The target is the signal recognition particle from Hyphomicrobiales; the sequence shown may be one domain of it.

Target sequence: MADTNYDLAESLGNLIAAEEFCDLSYNQDAIASFIEQKVPADDLEFVNSLDTDILYASDQLSEMSGSRKTAFCTQIKRTAKHYGFSK

Starting binder sequence: SEDKEAARALRELIEASLAEAERLEALAADNPELLHEVQMVRRNVEKARRFLDAIEQRPPSDENLEKIRKLRGAVAFWYGLLGRIEARARQ

The predicted pose of the binder on its target:
Amino acid sequence: MADTNYDLAESLGNLIAAEEFCDLSYNQDAIASFIEQKVPADDLEFVNSLDTDILYASDQLSEMSGSRKTAFCTQIKRTAKHYGFSK
Amino acid sequence: SEDKEAARALRELIEASLAEAERLEALAADNPELLHEVQMVRRNVEKARRFLDAIEQRPPSDENLEKIRKLRGAVAFWYGLLGRIEARARQ
């Protein structure tokens, strides 16, 4: 079913957009391995979806500050560690 | 202005894509796999519309213009995909 790839692109896009916003540094090889395991090599739909979801998330994050940012980035750090993108 | 022209062009493409998706949903009503594919494209184009709505509430800027141009490329991809879905449905 193709809807799993759209949901994956949204989730991964949110995590990627949050990297700079939350002052994180993800392991790029881990991200590449994750995509290689989940997404067929010729799935251009995934790439298009991921690019747009990164755009949307980055734009939305730019308006977040204060305690809301702290809570968000705290959860992002836990999520990124869970998926192996950070230590 | 360049910002208004780019936004107008993108909105026209978005509305054309949504109209085409609605038409294809009717054509694919008895084919759940094709119907689902069209619905997923429509969902993504609707997200693009909401993003453009938000950008148009802002003062023009080079940053917003680049976001509009990037988004137009993505919606053009979705529009082309609808054509490919229709071609498969006719086989």
């Amino acid at each position: 079913m193709a809807d799993t790839n759209y949901d994956l692109a949204e989730s991964l896009g949110n995590l990627i957009a949050a990297e700079e916003f939350c002052d994180l540094s993800y392991n790029q090889d881990a991200i590449a391995s994750f995509i290689e395991q989940k997404v067929p090599a010729d799935d251009l739909e995934f790439v298009n979806s991921l690019d747009t979801d990164i755009l949307y998330a980055s734009d939305q994050l730019s308006e977040m500050s204060g305690s809301r940012k702290t809570a968000f980035c705290t959860q992002i750090k836990r999520t990124a560690k869970h998926y192996g993108f950070s230590k | 202005s360049e910002d208004k022209e780019a936004a107008r062009a993108l909105r026209e493409l978005i509305e054309a894509s949504l109209a085409e998706a609605e038409r294809l949903e009717a054509l694919a009503a008895d084919n759940p796999e094709l119907l689902h594919e069209v619905q997923m494209v429509r969902r993504n184009v609707e997200k693009a519309r909401r993003f453009l709505d938000a950008i148009e509430q802002r003062p023009p800027s080079d940053e917003n213009l680049e976001k509009i141009r990037k988004l137009r490329g993505a919606v053009a991809f979705w529009y082309g995909l609808l054509g490919r879905i229709e071609a498969r449905a006719r086989q």

Every structure and every binding effect described here is computed, not measured, and may be wrong.

## Round 1: Arg58Thr

The first substitution sits in the loop between the binder's second and third helices. Arg58 forms a salt bridge with target Asp59, and threonine replaces it with a shorter, uncharged side chain. The variant is a far poorer predicted binder, so the working design stays as it is. With Thr58 the model no longer places this residue reliably against the target, so no new contact can be read. The likely reason is the lost positive charge, which had an acidic partner in Asp59.

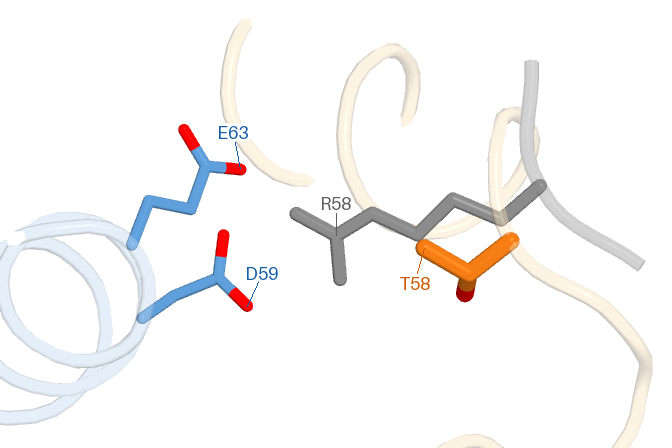
Close-up of Arg58Thr with target Asp59 and Glu63; the old side chain is gray, the new one orange and the target's residues blue. Only one of the repeated predictions is pictured each time, with dashes for its possible hydrogen bonds; the discussion ignores those that don't recur across predictions.

## Round 2: Ala48Lys + Ala74Gly + Leu81Trp

Three substitutions arrive together. Ala48, on helix 2, makes a hydrogen bond through its backbone to target Tyr56. Ala74, on helix 3, does the same with target Asn48, and Leu81, near the end of that helix, lies against target Glu45. In silico the trio underperforms the working design by a wide margin and is not kept. Lys48 does find hydrogen bonds to target Asn48 and Thr52, but Gly74 and Trp81 make only slight contacts, and the whole binder shifts. In the shifted model, binder Lys47 loses its salt bridge with target Glu10 and its packing against Tyr56. That disturbance may explain the result, though the round cannot say which substitution causes it.

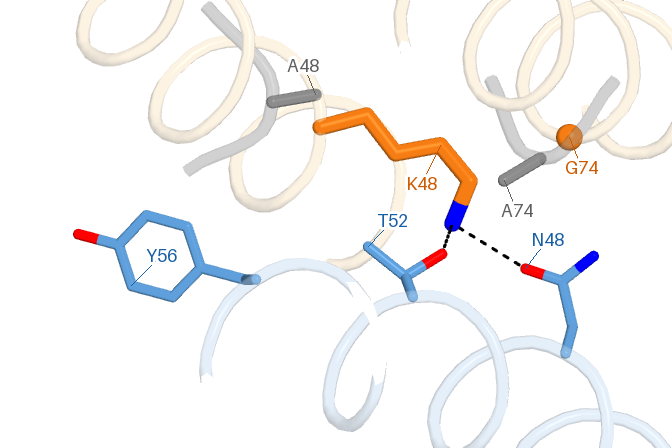
Close-up of Ala48Lys and Ala74Gly with target Asn48, Thr52 and Tyr56.

## Round 3: Lys47Gly

Lys47 lies on helix 2 of the binder. Its charge forms salt bridges with target Glu10 and Asp53, while its chain rests on target Tyr56. Glycine removes the side chain altogether. The substitution is predicted to destabilize the complex strongly, and lysine stays. Gly47 keeps only a faint contact with Tyr56, and two neighbors also lose ground: Met40 no longer packs on target Asp3, nor Trp78 on target Asn48. The simplest inference is that nothing replaces the positive charge between two acidic residues.

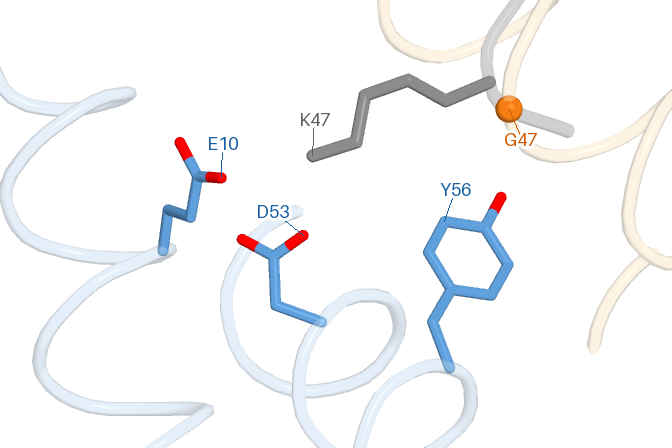
Close-up of Lys47Gly with target Glu10, Asp53 and Tyr56.

## Round 4: Phe77Ile

Phe77, on helix 3, packs against target Leu44, Glu45 and Asn48. Isoleucine is also hydrophobic, but smaller and not aromatic. This variant outperforms its parent in silico and becomes the working design. Ile77 touches less of the target, keeping only Asn48, while neighboring Trp78 gains a hydrogen bond to target Glu45. A count of contacts at position 77 would not foretell this gain. Perhaps a compact hydrophobic side chain suits this partly polar surface better than a bulky ring.

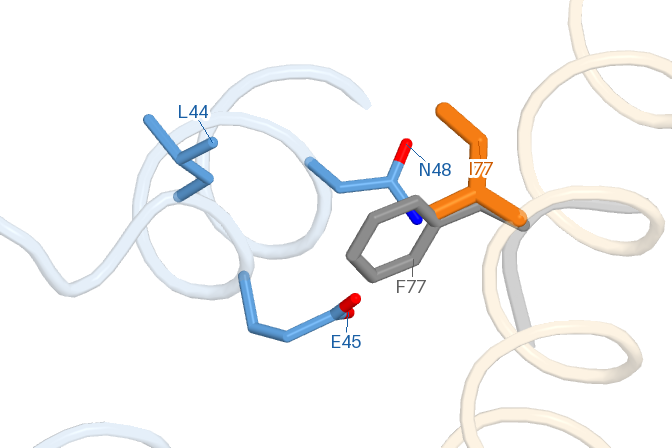
Close-up of Phe77Ile with target Leu44, Glu45 and Asn48.

## Round 5: Arg43His

On helix 2, Arg43 forms salt bridges with target Asp7 and Glu10. Histidine is shorter and mostly uncharged at neutral pH. The change is expected to reduce affinity, and the working design keeps its arginine. His43 only grazes Glu10, and both salt bridges are gone. Binder Lys47 and Leu71 also lose their packing on target Tyr56. Weaker charge pairing with the two acidic residues is the probable cause.

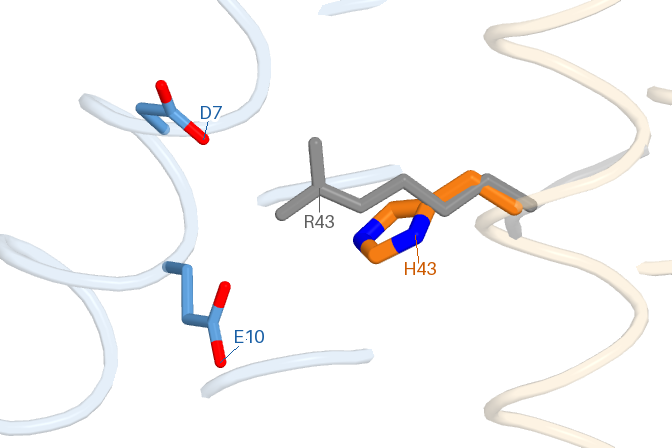
Close-up of Arg43His with target Asp7 and Glu10.

## Round 6: Met40Tyr + Phe51Leu + Arg58Lys

Two of these positions are on helix 2 and one is in the loop after it. Met40 packs on target Asp3 and Tyr6; Phe51 packs on target Leu55, Tyr56 and Asp59; Arg58 holds its salt bridge with Asp59. Together the substitutions make a poorer predicted binder, and none is carried forward. Locally the new residues look well placed. Tyr40 packs on target Tyr6 and Glu45 and hydrogen-bonds to Ser49, Leu51 keeps all three of the old contacts, and Lys58 pairs with both Asp59 and Glu63. Yet the binder shifts, costing Arg43 its salt bridge with target Glu10 and Trp78 its hydrogen bond to Glu45. Those losses elsewhere may outweigh the local gains, but the three effects cannot be separated.

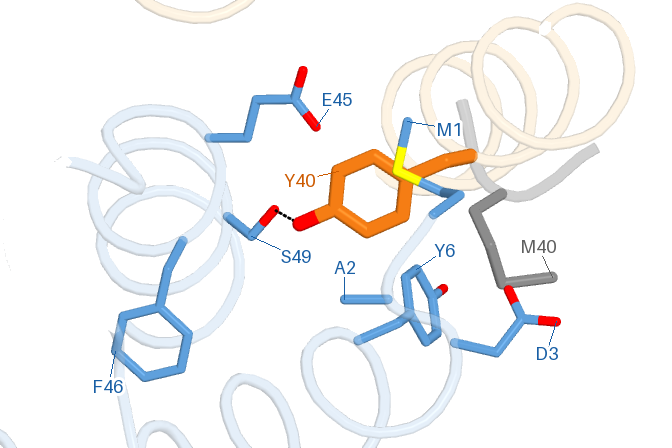
Close-up of Met40Tyr with target Met1, Ala2, Asp3, Tyr6, Glu45, Phe46 and Ser49.

## Round 7: Lys47Asp + Ile77Ser + Trp78Ile

Lys47 bridges target Glu10 and Asp53 and packs on Tyr56. On helix 3, Ile77 packs on target Asn48, and Trp78 packs on Asn48 and Thr52 with a hydrogen bond to Glu45. The combination is expected to hurt binding badly, so the working design is unchanged. Asp47 hydrogen-bonds to target Tyr6 and still packs on Tyr56, but its salt bridges are gone. Ser77 hardly meets Asn48, and Ile78 packs on that same residue. Binder Arg43 loses its salt bridges with Asp7 and Glu10 as well. A negative charge facing acidic residues is a plausible contributor, though this round does not isolate it.

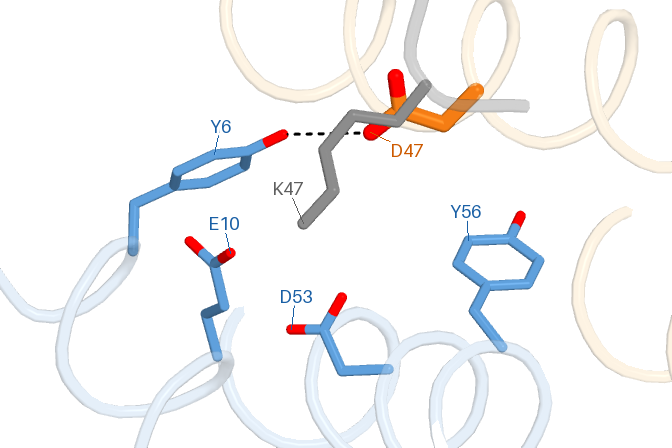
Close-up of Lys47Asp with target Tyr6, Glu10, Asp53 and Tyr56.

## Round 8: Trp78Ile

Here one of the previous substitutions is tested alone. Trp78 hydrogen-bonds to target Glu45 and packs on Asn48 and Thr52; isoleucine is smaller and cannot hydrogen-bond through its side chain. The prediction barely moves: the variant ranks about level with the working design, which keeps its tryptophan. Ile78 makes only a light contact with Asn48. The visible contacts of Trp78 therefore seem to contribute little overall, and the large loss in round 7 more likely involves the other two changes.

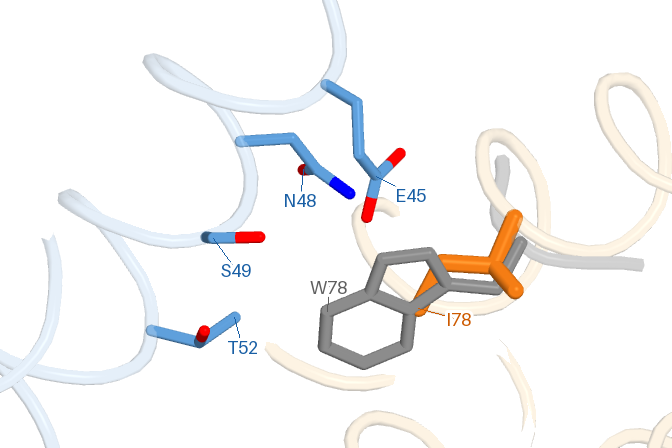
Close-up of Trp78Ile with target Glu45, Asn48, Ser49 and Thr52.

## Round 9: Lys67Arg

Lys67, on helix 3, packs on target Leu55 and forms a salt bridge with Asp59. Arginine carries the same positive charge on a larger, differently shaped end group. Despite that similarity, the variant is a much poorer predicted binder and is set aside. Arg67 keeps the salt bridge but loses the packing on Leu55. Charge alone evidently does not satisfy the model here; the lost packing is the one visible clue, and it may not account for so large a drop.

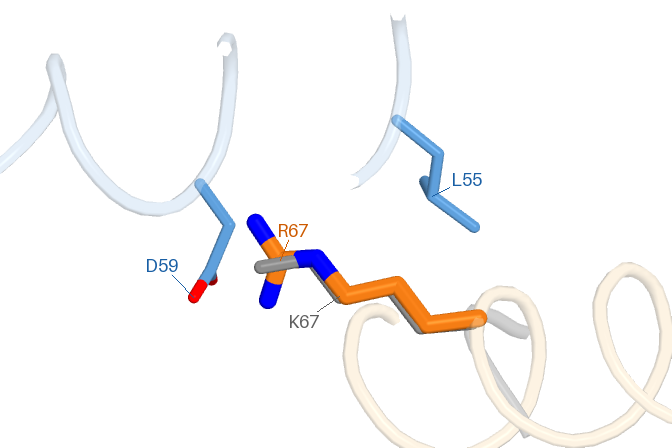
Close-up of Lys67Arg with target Leu55 and Asp59.

## Round 10: Ala54Lys

Ala54 lies towards the end of helix 2 and has no steady contact with the target. Lysine gives this position a long, positively charged side chain. The substitution is predicted to stabilize the complex, and it joins the working design. Lys54 forms salt bridges with target Asp59 and Glu63. Elsewhere, Arg43 loses its own with Asp7 and Glu10, so the gain is not free. A reasonable inference is that the new positive charge suits this acidic stretch of the target well enough to pay that cost.

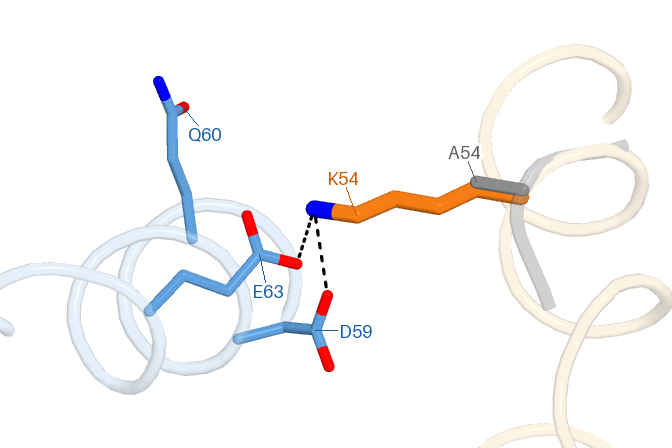
Close-up of Ala54Lys with target Asp59, Gln60 and Glu63.

## Round 11: Ala48Leu + Lys54His + Ala74Asn

Ala48 now touches target Tyr56 only lightly, Lys54 holds its salt bridges with Asp59 and Glu63, and Ala74 keeps its backbone hydrogen bond to Asn48. All three change at once. The result is predicted to destabilize the complex by a large amount, and the working design stands. Leu48 packs on target Thr52, His54 packs on Tyr56 in place of the salt bridges, and Asn74 hydrogen-bonds to Asp51 and Thr52. Binder Lys67 also loses its packing on Leu55. New contacts clearly do not guarantee a better prediction; the lost charge pairing at position 54 may matter, but the trio hides each member's share.

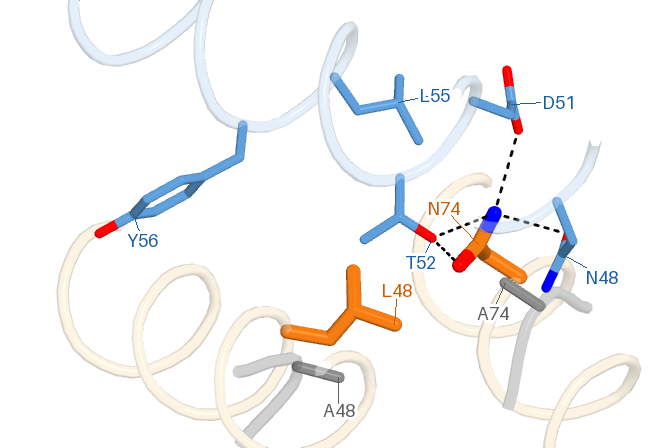
Close-up of Ala74Asn and Ala48Leu with target Asn48, Asp51, Thr52, Leu55 and Tyr56.

## Round 12: His36Leu + Phe51Asn + Lys67Trp

His36, early in the binder's interface on helix 2, lightly touches target Ala2 and Asp3. Phe51 packs on Leu55, Tyr56 and Asp59, and Lys67 combines packing on Leu55 with a salt bridge to Asp59. Replacing all three is expected to reduce affinity sharply, and nothing carries over. The model cannot settle any of the new residues against the target, so there are no contacts to compare. Losing an aromatic side chain at 51 and a positive charge at 67 could both contribute, but they are not tested separately here.

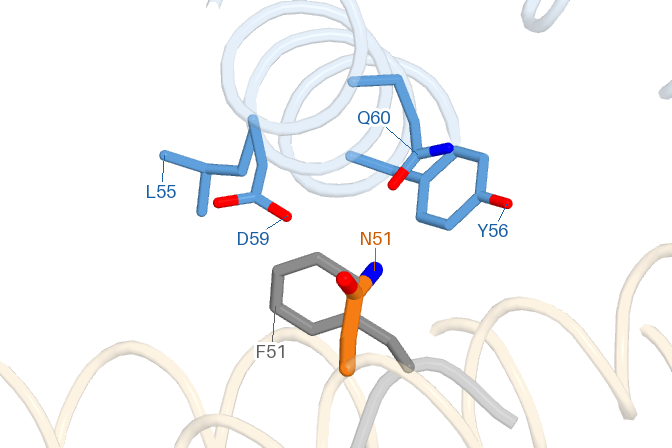
Close-up of Phe51Asn with target Leu55, Tyr56, Asp59 and Gln60.

## Round 13: Glu37Asp + Trp78Thr + Leu81Phe

Glu37, on helix 2, has no steady target contact. Trp78 hydrogen-bonds to target Glu45 and packs on Asn48 and Thr52, while Leu81 packs on Glu45. With all three replaced, the variant is a better predicted binder and becomes the working design. Thr78 hydrogen-bonds to both Glu45 and Asn48, and Phe81 still packs on Glu45. Asp37 packs on target Asp3 although the two carry like charges, which is not an obvious benefit. Elsewhere Val41 gains packing on Tyr6, and Arg43 regains its salt bridge with Asp7. The small polar Thr78 fits its polar neighbors, but credit belongs to the group.

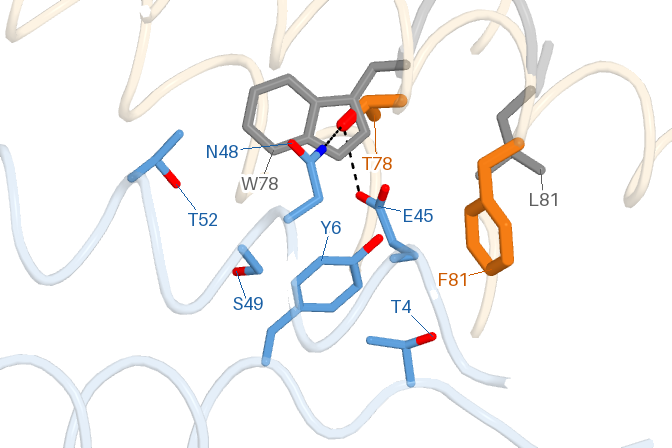
Close-up of Trp78Thr and Leu81Phe with target Thr4, Tyr6, Glu45, Asn48, Ser49 and Thr52.

## Round 14: Phe81Tyr

Phe81 packs on target Glu45. Tyrosine keeps the aromatic ring and adds a hydroxyl group. In silico the two are practically tied, and the working design retains phenylalanine. Tyr81 still packs on Glu45 and adds hydrogen bonds to target Thr4, including one to its backbone. Those extra bonds bring no predicted advantage. Thr4 lies in a loop near the start of the target, but the contacts do not show why the bonds count for so little.

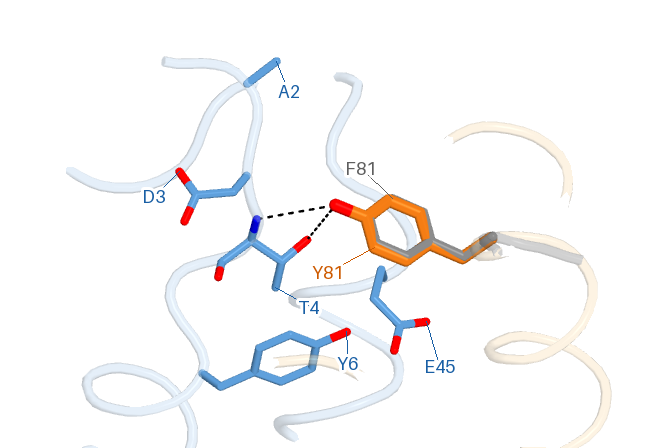
Close-up of Phe81Tyr with target Ala2, Asp3, Thr4, Tyr6 and Glu45.

## Round 15: Met40Gln + Ala74Arg + Ile77Asp

Met40 packs on target Tyr6, Ala74 makes its backbone hydrogen bond to Asn48, and Ile77 packs on Asn48. The three replacements are all polar or charged. This combination falls far behind the working design in the predictions and is dropped. Gln40 still packs on Tyr6, and Arg74 gains much, including a salt bridge with target Asp51. Asp77, by contrast, scarcely meets Asn48, and binder Lys47 loses its salt bridge with Glu10 and its packing on Tyr56. Losing the hydrophobic side chain at 77 is one possible cause among the three.

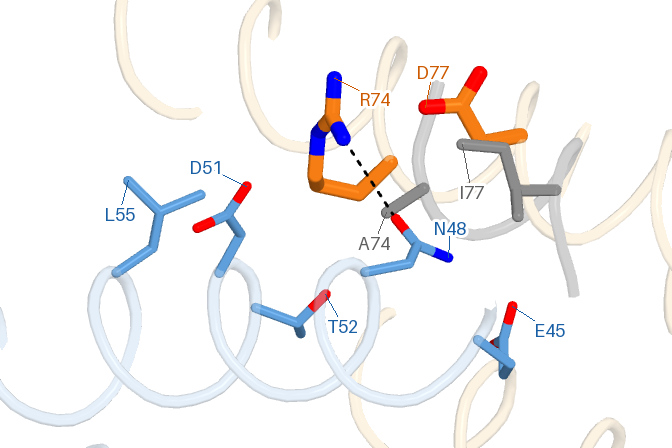
Close-up of Ala74Arg and Ile77Asp with target Glu45, Asn48, Asp51, Thr52 and Leu55.

## Round 16: Phe51Ile

Phe51 packs on target Leu55, Tyr56 and Asp59. Isoleucine stays hydrophobic but gives up the aromatic ring. Alone, this substitution is predicted to destabilize the complex severely, so Phe51 remains. Ile51 still packs on Leu55 and Tyr56 but not on Asp59. Around it, Arg58 loses a salt bridge with Glu63, and Lys67 loses the one with Asp59. The broad aromatic face probably fills this site better than a smaller aliphatic side chain.

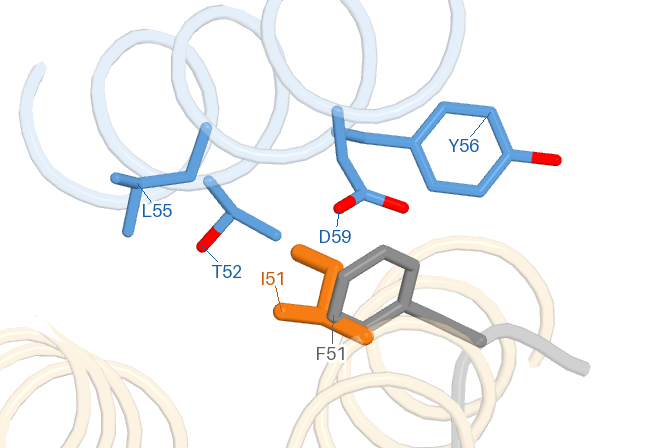
Close-up of Phe51Ile with target Thr52, Leu55, Tyr56 and Asp59.

## Round 17: Ile77Gln

Ile77 packs on target Asn48. Glutamine can reach the same neighbor, but it is polar. The model expects this to hurt affinity greatly, and isoleucine stays in the working design. Gln77 still packs on Asn48, so the local contact survives. Farther away, Val41 loses its packing on Tyr6 and Lys67 its packing on Leu55, while His36 gains a hydrogen bond to Asp3. A hydrophobic side chain seems to be preferred at 77, even with a polar target residue beside it.

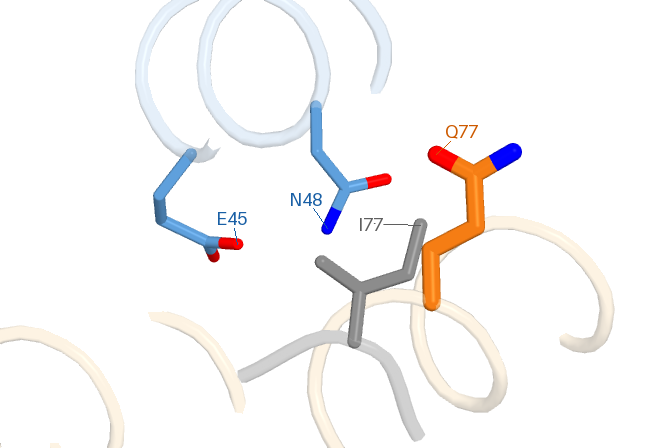
Close-up of Ile77Gln with target Glu45 and Asn48.

## Round 18: Lys70Asn

Lys70, on helix 3, only lightly touches target Asp51 and Leu55. Asparagine is shorter and uncharged. The swap leaves predicted binding essentially unchanged, and lysine is retained. Asn70 has no steady contact with the target. Because the original contact was so slight, its loss probably costs little.

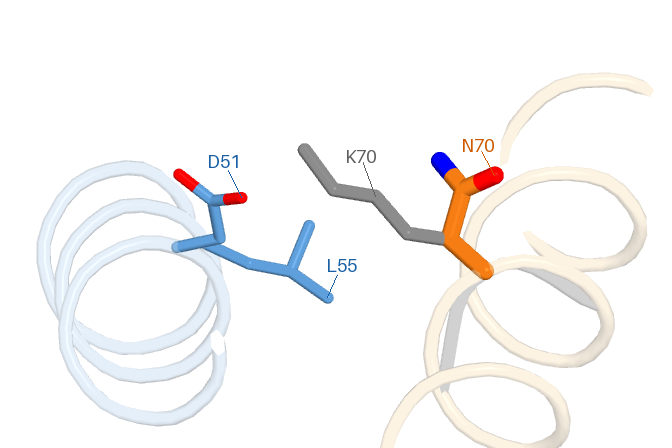
Close-up of Lys70Asn with target Asp51 and Leu55.

## What this target wants from a binder

The best design by prediction is the one from round 13. It differs from the start by Glu37Asp, Ala54Lys, Phe77Ile, Trp78Thr and Leu81Phe, and is a far better predicted binder than the starting design.

Final binder sequence: SEDKEAARALRELIEASLAEAERLEALAADNPELLHDVQMVRRNVEKARRFLDKIEQRPPSDENLEKIRKLRGAVAITYGFLGRIEARARQ

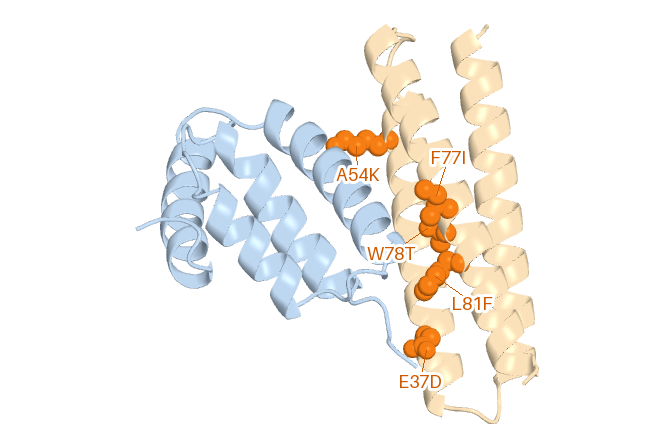
The whole final complex, with the target pale blue, the binder pale orange and the side chains that differ from the start shown as orange spheres.

The predictions favor positive charge opposite the target's acidic residues. Arg43 faces Asp7, Lys47 sits between Glu10 and Asp53, and Lys54, Arg58 and Lys67 gather around Asp59, with Glu63 close by. Single substitutions that remove the charge at 47 or 58, or weaken it at 43, all lose. Position 67 is stricter, since even arginine fails there.

They also favor particular hydrophobic shapes. Position 51 wants phenylalanine, not isoleucine; position 77 wants isoleucine, not phenylalanine or glutamine. Ala48, Ala74 and Met40 are best left alone for now, since their replacements appear only in losing combinations, which is suggestive but not proof.

Other positions look more forgiving. Tryptophan and isoleucine are nearly equal at 78, as are phenylalanine and tyrosine at 81, and lysine and asparagine at 70. Threonine at 78 and aspartate at 37 come from a winning group, so their separate worth is unknown.

What to avoid, on these predictions, is giving up a positive charge beside the acidic residues, placing a polar side chain at 77, or trusting a new hydrogen bond to make up for a disturbed interface.